# Editing an antibody Fv against a bacterial DUF503 protein

The target was a bacterial DUF503 domain-containing protein, possibly a single domain of it. Its site lay mainly on beta strands, mixing hydrophobic and charged side chains.

Target sequence: MCEMVGFCQIDLFIPACHSLKEKRFAVKSIKTRVLNKFNVSVSELDGQDKWQRVVLGIALVTNDQKIVDSTFSKILHFIDNDGRVEIIDHFIDIL

Starting Fv: VH: QVQLVETGGGLVQPGGSLRLSCEASEITSRYYAMTWVRQAPGKGLEWVSLIAYKKLAYLSDSLKGRFTVSRDNSKNTMNLEMNSLRAGDTAVYYCARWLSRLLSGRGVWGQGTTVTVSS VL: AIQLTQSPSSLSASVGDRVTITCQATHDDGEGVNWYQQKPGKAPKLLIYDSKNLLTGVPSRFSGSGFGTTFTFTISSLQPEDIATYFCHQINPDHSIFGPGTKVEIK

Folding the sequences together gives this model.
Amino acid sequence: MCEMVGFCQIDLFIPACHSLKEKRFAVKSIKTRVLNKFNVSVSELDGQDKWQRVVLGIALVTNDQKIVDSTFSKILHFIDNDGRVEIIDHFIDIL
Amino acid sequence: QVQLVETGGGLVQPGGSLRLSCEASEITSRYYAMTWVRQAPGKGLEWVSLIAYKKLAYLSDSLKGRFTVSRDNSKNTMNLEMNSLRAGDTAVYYCARWLSRLLSGRGVWGQGTTVTVSS
Amino acid sequence: AIQLTQSPSSLSASVGDRVTITCQATHDDGEGVNWYQQKPGKAPKLLIYDSKNLLTGVPSRFSGSGFGTTFTFTISSLQPEDIATYFCHQINPDHSIFGPGTKVEIK
Repeated sequence: MCEMVGFCQIDLFIPACHSLKEKRFAVKSIKTRVLNKFNVSVSELDGQDKWQRVVLGIALVTNDQKIVDSTFSKILHFIDNDGRVEIIDHFIDIL
Repeated sequence: QVQLVETGGGLVQPGGSLRLSCEASEITSRYYAMTWVRQAPGKGLEWVSLIAYKKLAYLSDSLKGRFTVSRDNSKNTMNLEMNSLRAGDTAVYYCARWLSRLLSGRGVWGQGTTVTVSS
Repeated sequence: AIQLTQSPSSLSASVGDRVTITCQATHDDGEGVNWYQQKPGKAPKLLIYDSKNLLTGVPSRFSGSGFGTTFTFTISSLQPEDIATYFCHQINPDHSIFGPGTKVEIK
């Protein structure tokens, strides 16, 4: 039995945001779109007070490591294609 | 444990070129942004560049056009190509990992490699 | 472009003294600062990230505070091993800035 929790942490940079209000709007939009397209949980882990940065955590439950890798690869690609948000750093872990 | 090792420093004439490399001994499940920071003798620290795992790169405005940063993810290396070198580029060049709140307290700076621009 | 200054540029204090270093930014860009310790011939060592957060393994006599444009680094009781230059550093992915440093010595 190989039940597992996949976790992905993503550091985002939003160069066009110059206030907390603008950043929170952009982050809410990204979170909503990820939640609508992927069967995952998404939370803000850090950077809530930063005008241009946020750290997101994304989790999923599965019994197949290939689903972890493929799902996070698709999510990273989806976020990368946003055009106004840049991925500075990320990592993937199995819990 | 992460270790960063810089290589490629040396003595070079003004107008010359040099390529620095930084190799990370990193566990494969982590995809860090990496940076170059330099320090001239007796001076403070100066940021040079950042490059993300997906190869998005930023360089200091004063160095654009002369320096280029790149990375080879299959070798877990970052490179700094330096052209049209000047005396003011003489420094110890450090490789460092970009730090966020969630990074561990592990060492994230290399020992540095020295570049000397002199006739 | 944003610049950081540090005050004082150098200081000399006795063992056990409280030491305070100020870092000032020219304008608020919504970022905090990191604080680094650097000893001669060595790479910088991160002590504090995002203005106030002590890195694991760093002694509790070190602390940081501040927001906006003014940030403070404190050593509550100076020890002989604290002789070093201390830098503030504002992390911005597309442009990051170091302060000029503050040299700390023992009388």

H: and L: mark the binder's heavy and light chains, each numbered sequentially; unprefixed residues belong to the target. All structures and outcomes reflect a computed view of the interface rather than laboratory measurement.

## 1. L:G32->P

With L:G32->P applied, predicted binding was greatly reduced. The CDR-L1 glycine had grazed K50, whereas proline made no stable contact, and H:Y31 lost its backbone hydrogen bond with H90. Proline's rigidity may have disturbed how the Fv sat.

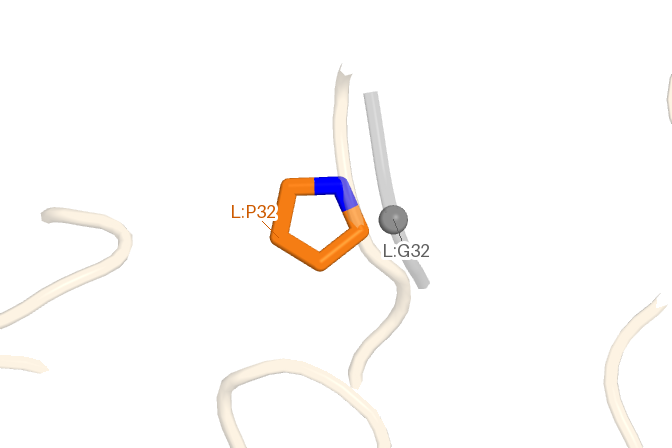
L:G32->P with the old binder overlaid on the new pose, old side chain gray and new orange; target residues, blue in other close-ups, are too distant to appear. Dashes in these pictures mark polar contacts in a single prediction; the discussion ignores those that don't recur across predictions.

## 2. H:S29->A + H:K54->R + L:E31->Y

Together, H:S29->A + H:K54->R + L:E31->Y were predicted to be highly detrimental to binding. H:R54 gained a salt bridge with D80, but L:Y31 replaced the bridge to R53 with uncharged packing, and H:A29 lost faint contacts. The pose shifted, separating H:Y31 from H90. No single edit could be blamed.

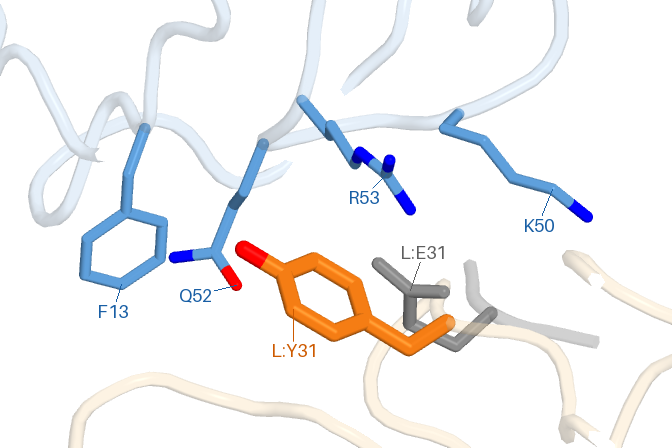
L:E31->Y with target F13, K50, Q52 and R53.

## 3. L:G30->Y

For the L:G30->Y variant, the modelled interface bound far worse. Glycine had brushed D49, K50 and W51; tyrosine rested against W51, which L:D28 no longer contacted. The ring may simply have displaced a CDR-L1 neighbour.

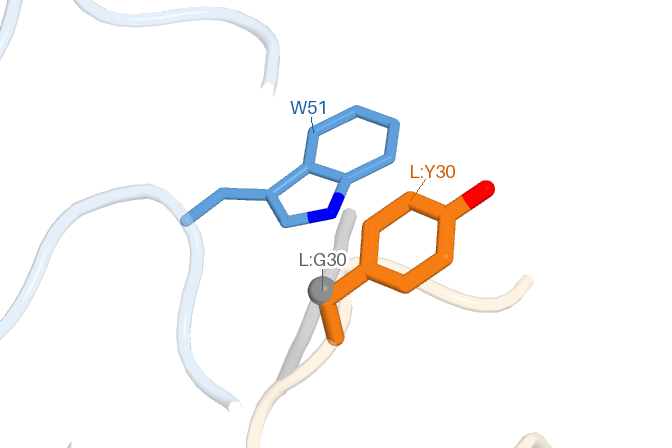
L:G30->Y with target W51.

## 4. H:A33->R + L:I91->Y + L:P93->Y

With H:A33->R + L:I91->Y + L:P93->Y applied, expected binding fell sharply. Previously, H:A33 and L:P93 had met I88, the proline had also touched F13, and L:I91 had skimmed R53. The variant could not be placed reliably, so crowding by the larger side chains was only a possible explanation.

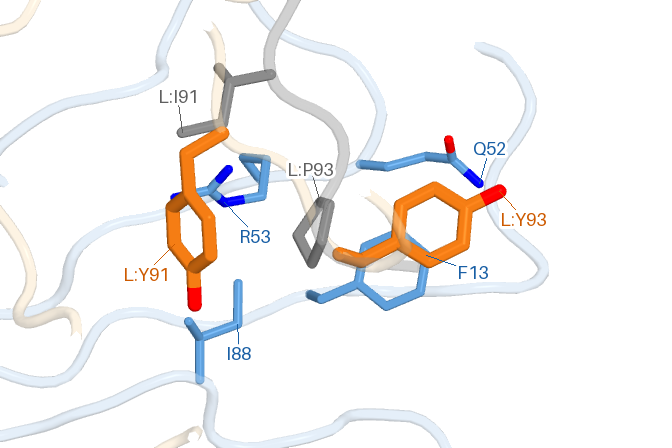
L:P93->Y + L:I91->Y with target F13, Q52, R53 and I88.

## 5. H:Y58->G

The H:Y58->G edit was predicted to harm binding severely. The CDR-H2 tyrosine had lain against F13, which glycine could not reach, and H:L56 also left E86. Losing the aromatic contact probably mattered.

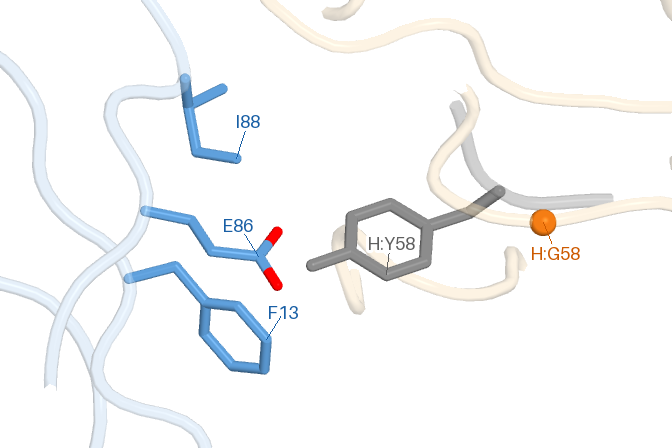
H:Y58->G with target F13, E86 and I88.

## 6. L:E31->D

For L:E31->D, the computed interface bound much worse. The salt bridge with R53 gave way to glancing contacts with K50 and R53, and the pose moved. Since the charge was unchanged, aspartate's shorter reach was a likely cause.

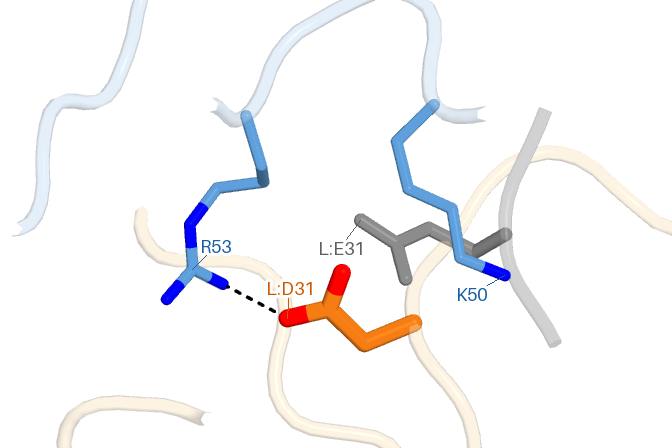
L:E31->D with target K50 and R53.

## 7. L:D50->E

With L:D50->E applied, predicted binding was reduced. The longer CDR-L2 acid kept the salt bridge with K50 and escaped the like charge of D49, although L:D28 lost W51. These contacts did not clearly explain the decline.

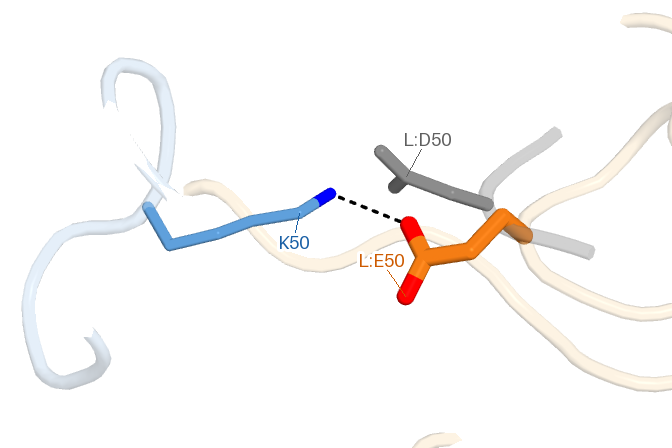
L:D50->E with target K50.

## 8. H:A52->F

Applied to the starting Fv, H:A52->F was predicted to benefit binding, and this variant became the working design. Alanine had reached only I88, while phenylalanine extended from CDR-H2 across F13, E86, I87 and I88, plausibly filling space over a largely hydrophobic patch. H:Y31 gained L76, D80 and I87, but it had also done so in variants 1 and 6, making the new ring the likelier explanation.

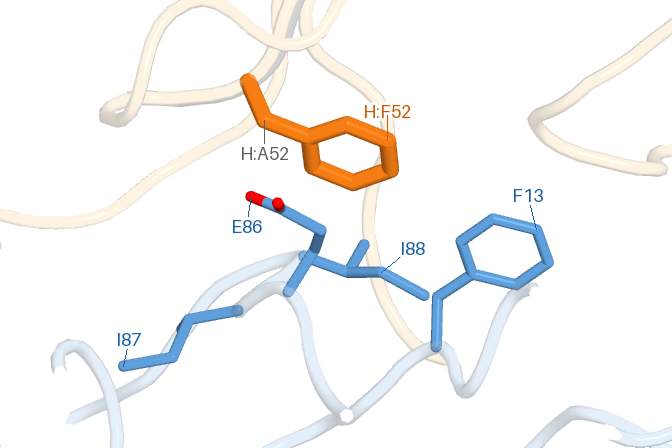
H:A52->F with target F13, E86, I87 and I88, the old binder overlaid on the new pose.

## 9. H:Y53->G

For the H:Y53->G variant, the modelled interface bound far worse than the working design. Tyrosine had only grazed D80, so losing that contact hardly explained the drop. Glycine may have loosened the loop carrying H:F52.

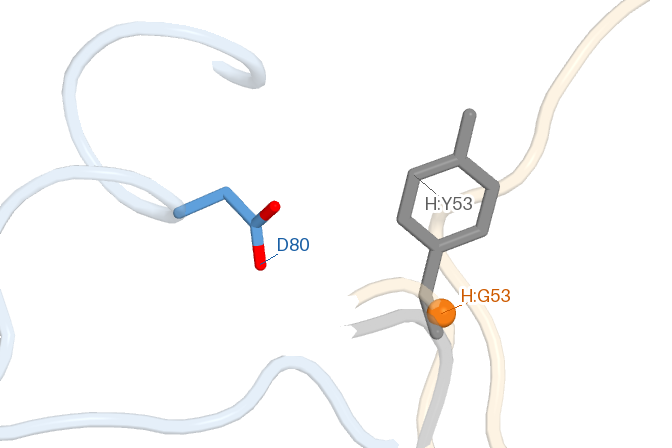
H:Y53->G with target D80.

## 10. H:Y31->H + H:Y32->N + H:L56->Y

With H:Y31->H + H:Y32->N + H:L56->Y applied, expected binding was greatly reduced. H:H31 retained L76 and H90 but lost D80, I87 and the hydrogen bond to H90. H:N32 still met D89 and H:Y56 still met E86, while H:K54 lost hydrogen bonds to the D82 and V85 backbones. Thinner CDR-H1 coverage may have contributed, though no edit was isolated.

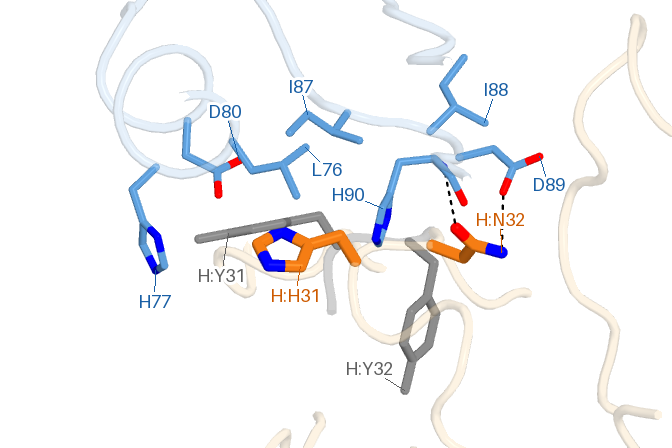
H:Y31->H + H:Y32->N with target residues including L76, D80, I87, D89 and H90.

## 11. H:F52->V + H:Y53->F + L:E31->P

The combination H:F52->V + H:Y53->F + L:E31->P was predicted to be strongly detrimental. It removed the ring spanning F13 and I88 and altered residues lightly touching D80 (H:Y53) and K50 and R53 (L:E31). No dependable pose emerged, leaving the cause unresolved.

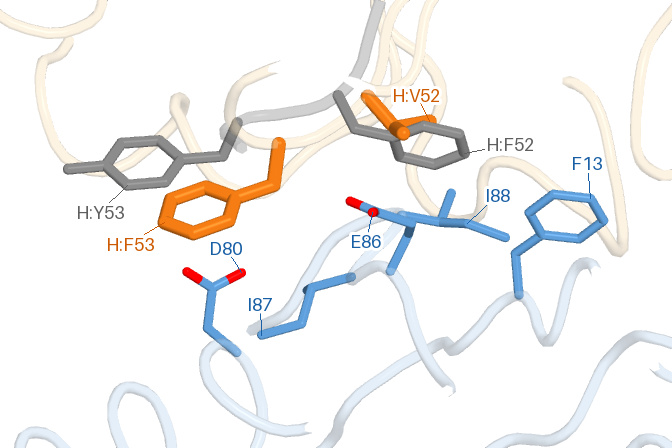
H:F52->V + H:Y53->F overlaid on the earlier pose, with target F13, D80, E86, I87 and I88.

## 12. H:S29->I

For H:S29->I, the computed interface bound worse. Both side chains lay against H90. Elsewhere, H:S100 and H:R101 gained hydrogen bonds to D89 and D11, respectively, but H:Y58 left F13 and H:L103 left D89. The bulkier CDR-H1 residue may have nudged the Fv out of position.

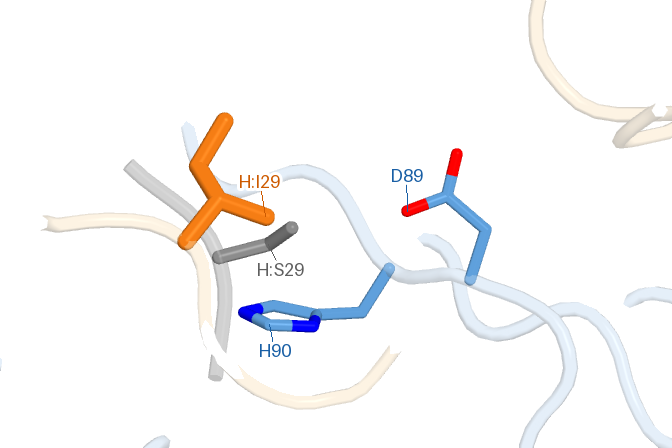
H:S29->I with target D89 and H90.

## 13. H:L103->T

With H:L103->T applied, predicted binding was roughly maintained, and the edit was not kept. The CDR-H3 leucine had contacted D89 and F91, whereas threonine merely brushed F91, suggesting that this packing contributed little.

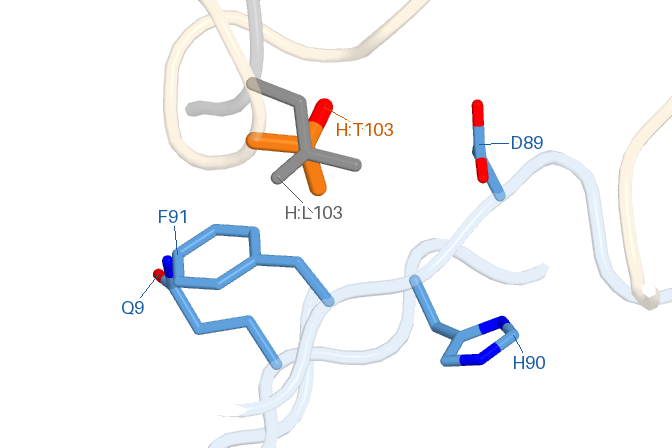
H:L103->T with target Q9, D89, H90 and F91.

## 14. H:F52->H

The H:F52->H edit was predicted to be very damaging to binding. Histidine kept F13 and E86 but lost I87 and I88, and H:Y58 parted from F13. A smaller, more polar ring apparently suited this hydrophobic patch poorly.

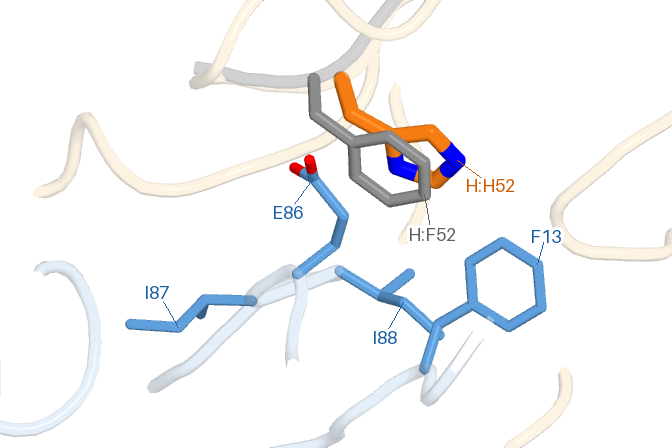
H:F52->H with target F13, E86, I87 and I88.

## 15. H:L56->K + H:W98->V + H:L99->V

For H:L56->K + H:W98->V + H:L99->V, the modelled interface bound better, and all three edits entered the working design. H:K56 stayed against E86, now offering an opposite charge, though no salt bridge appeared. Contact with I88 passed from H:W98 to H:V99, which also made a backbone hydrogen bond to R53; H:L99 had only skimmed D11.

H:S100 and H:R101 gained the hydrogen bonds seen in variant 12, this time with H:Y58 still on F13. Smaller side chains may have let CDR-H3 settle against the strands, but the edits' contributions could not be separated.

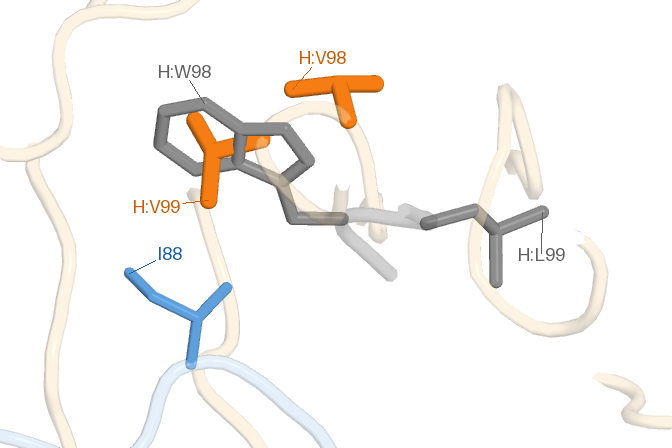
H:L99->V + H:W98->V with target I88, the old binder overlaid on the new pose.

## 16. H:S29->Y + H:R30->L + H:F52->D

With H:S29->Y + H:R30->L + H:F52->D applied, expected binding dropped steeply. H:S29 had hydrogen-bonded to D89 and H90, and H:R30 to H90; the variant's placement was too uncertain to assign contacts. Replacing the ring on F13 and I88 with an acid near E86 was plausibly unfavorable, but was not tested alone.

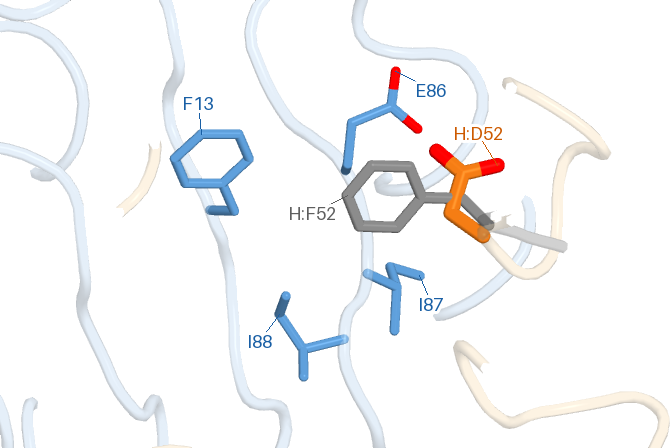
H:F52->D overlaid on the earlier pose, with target F13, E86, I87 and I88.

## 17. H:L102->I

Applied to the working design, H:L102->I was predicted to be about neutral for binding and was not adopted. Isoleucine retained Q9, D11, D89 and H90 while losing V55, suggesting that this CDR-H3 position tolerated either branching pattern.

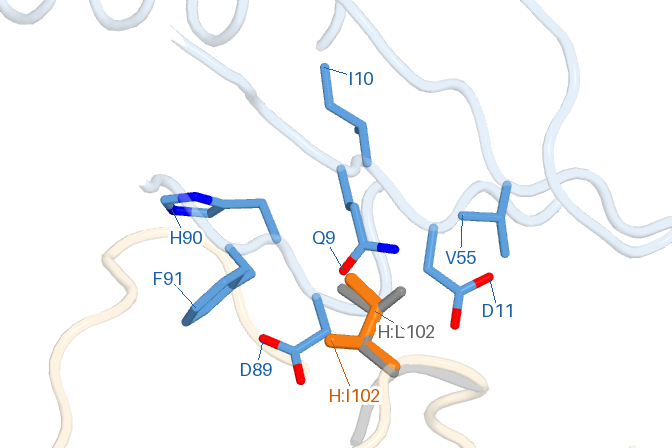
H:L102->I with target residues including Q9, D11, V55, D89 and H90.

## Final design and target preferences

The best design was variant 15, carrying H:A52->F + H:L56->K + H:W98->V + H:L99->V. Its interface was confidently modelled, and it was predicted to bind far better than the start.

Final Fv: VH: QVQLVETGGGLVQPGGSLRLSCEASEITSRYYAMTWVRQAPGKGLEWVSLIFYKKKAYLSDSLKGRFTVSRDNSKNTMNLEMNSLRAGDTAVYYCARVVSRLLSGRGVWGQGTTVTVSS VL: AIQLTQSPSSLSASVGDRVTITCQATHDDGEGVNWYQQKPGKAPKLLIYDSKNLLTGVPSRFSGSGFGTTFTFTISSLQPEDIATYFCHQINPDHSIFGPGTKVEIK

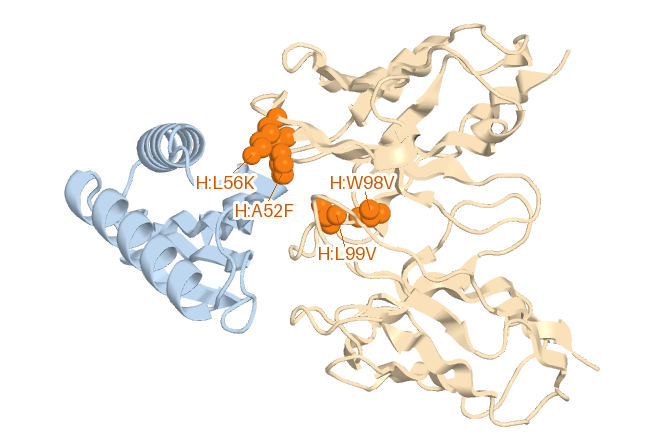
The final complex, with the target pale blue, the binder pale orange and side chains differing from the start as orange spheres.

The predictions favored hydrophobic coverage of F13 and I88, with aromatic rings at H:F52 and H:Y58 alongside the compact H:A33 and L:P93. In the favored design, the small, polar H:S29 hydrogen-bonded to D89 and H90, while the large H:Y31 reached helix residues L76 and D80. Basic side chains answered the target's acids, pairing H:K54 with E86, H:R97 with D89 and H:R101 with D46, although none was edited alone. Aliphatic H:V99 and H:L102 lay against the strands.

The predictions disfavored histidine at H:52, glycine at H:53 or H:58, and isoleucine at H:29. In the starting Fv, they also disfavored replacing the CDR-L1 glycines or changing the length of the acids at L:31 and L:50, so even charge-preserving edits warranted caution.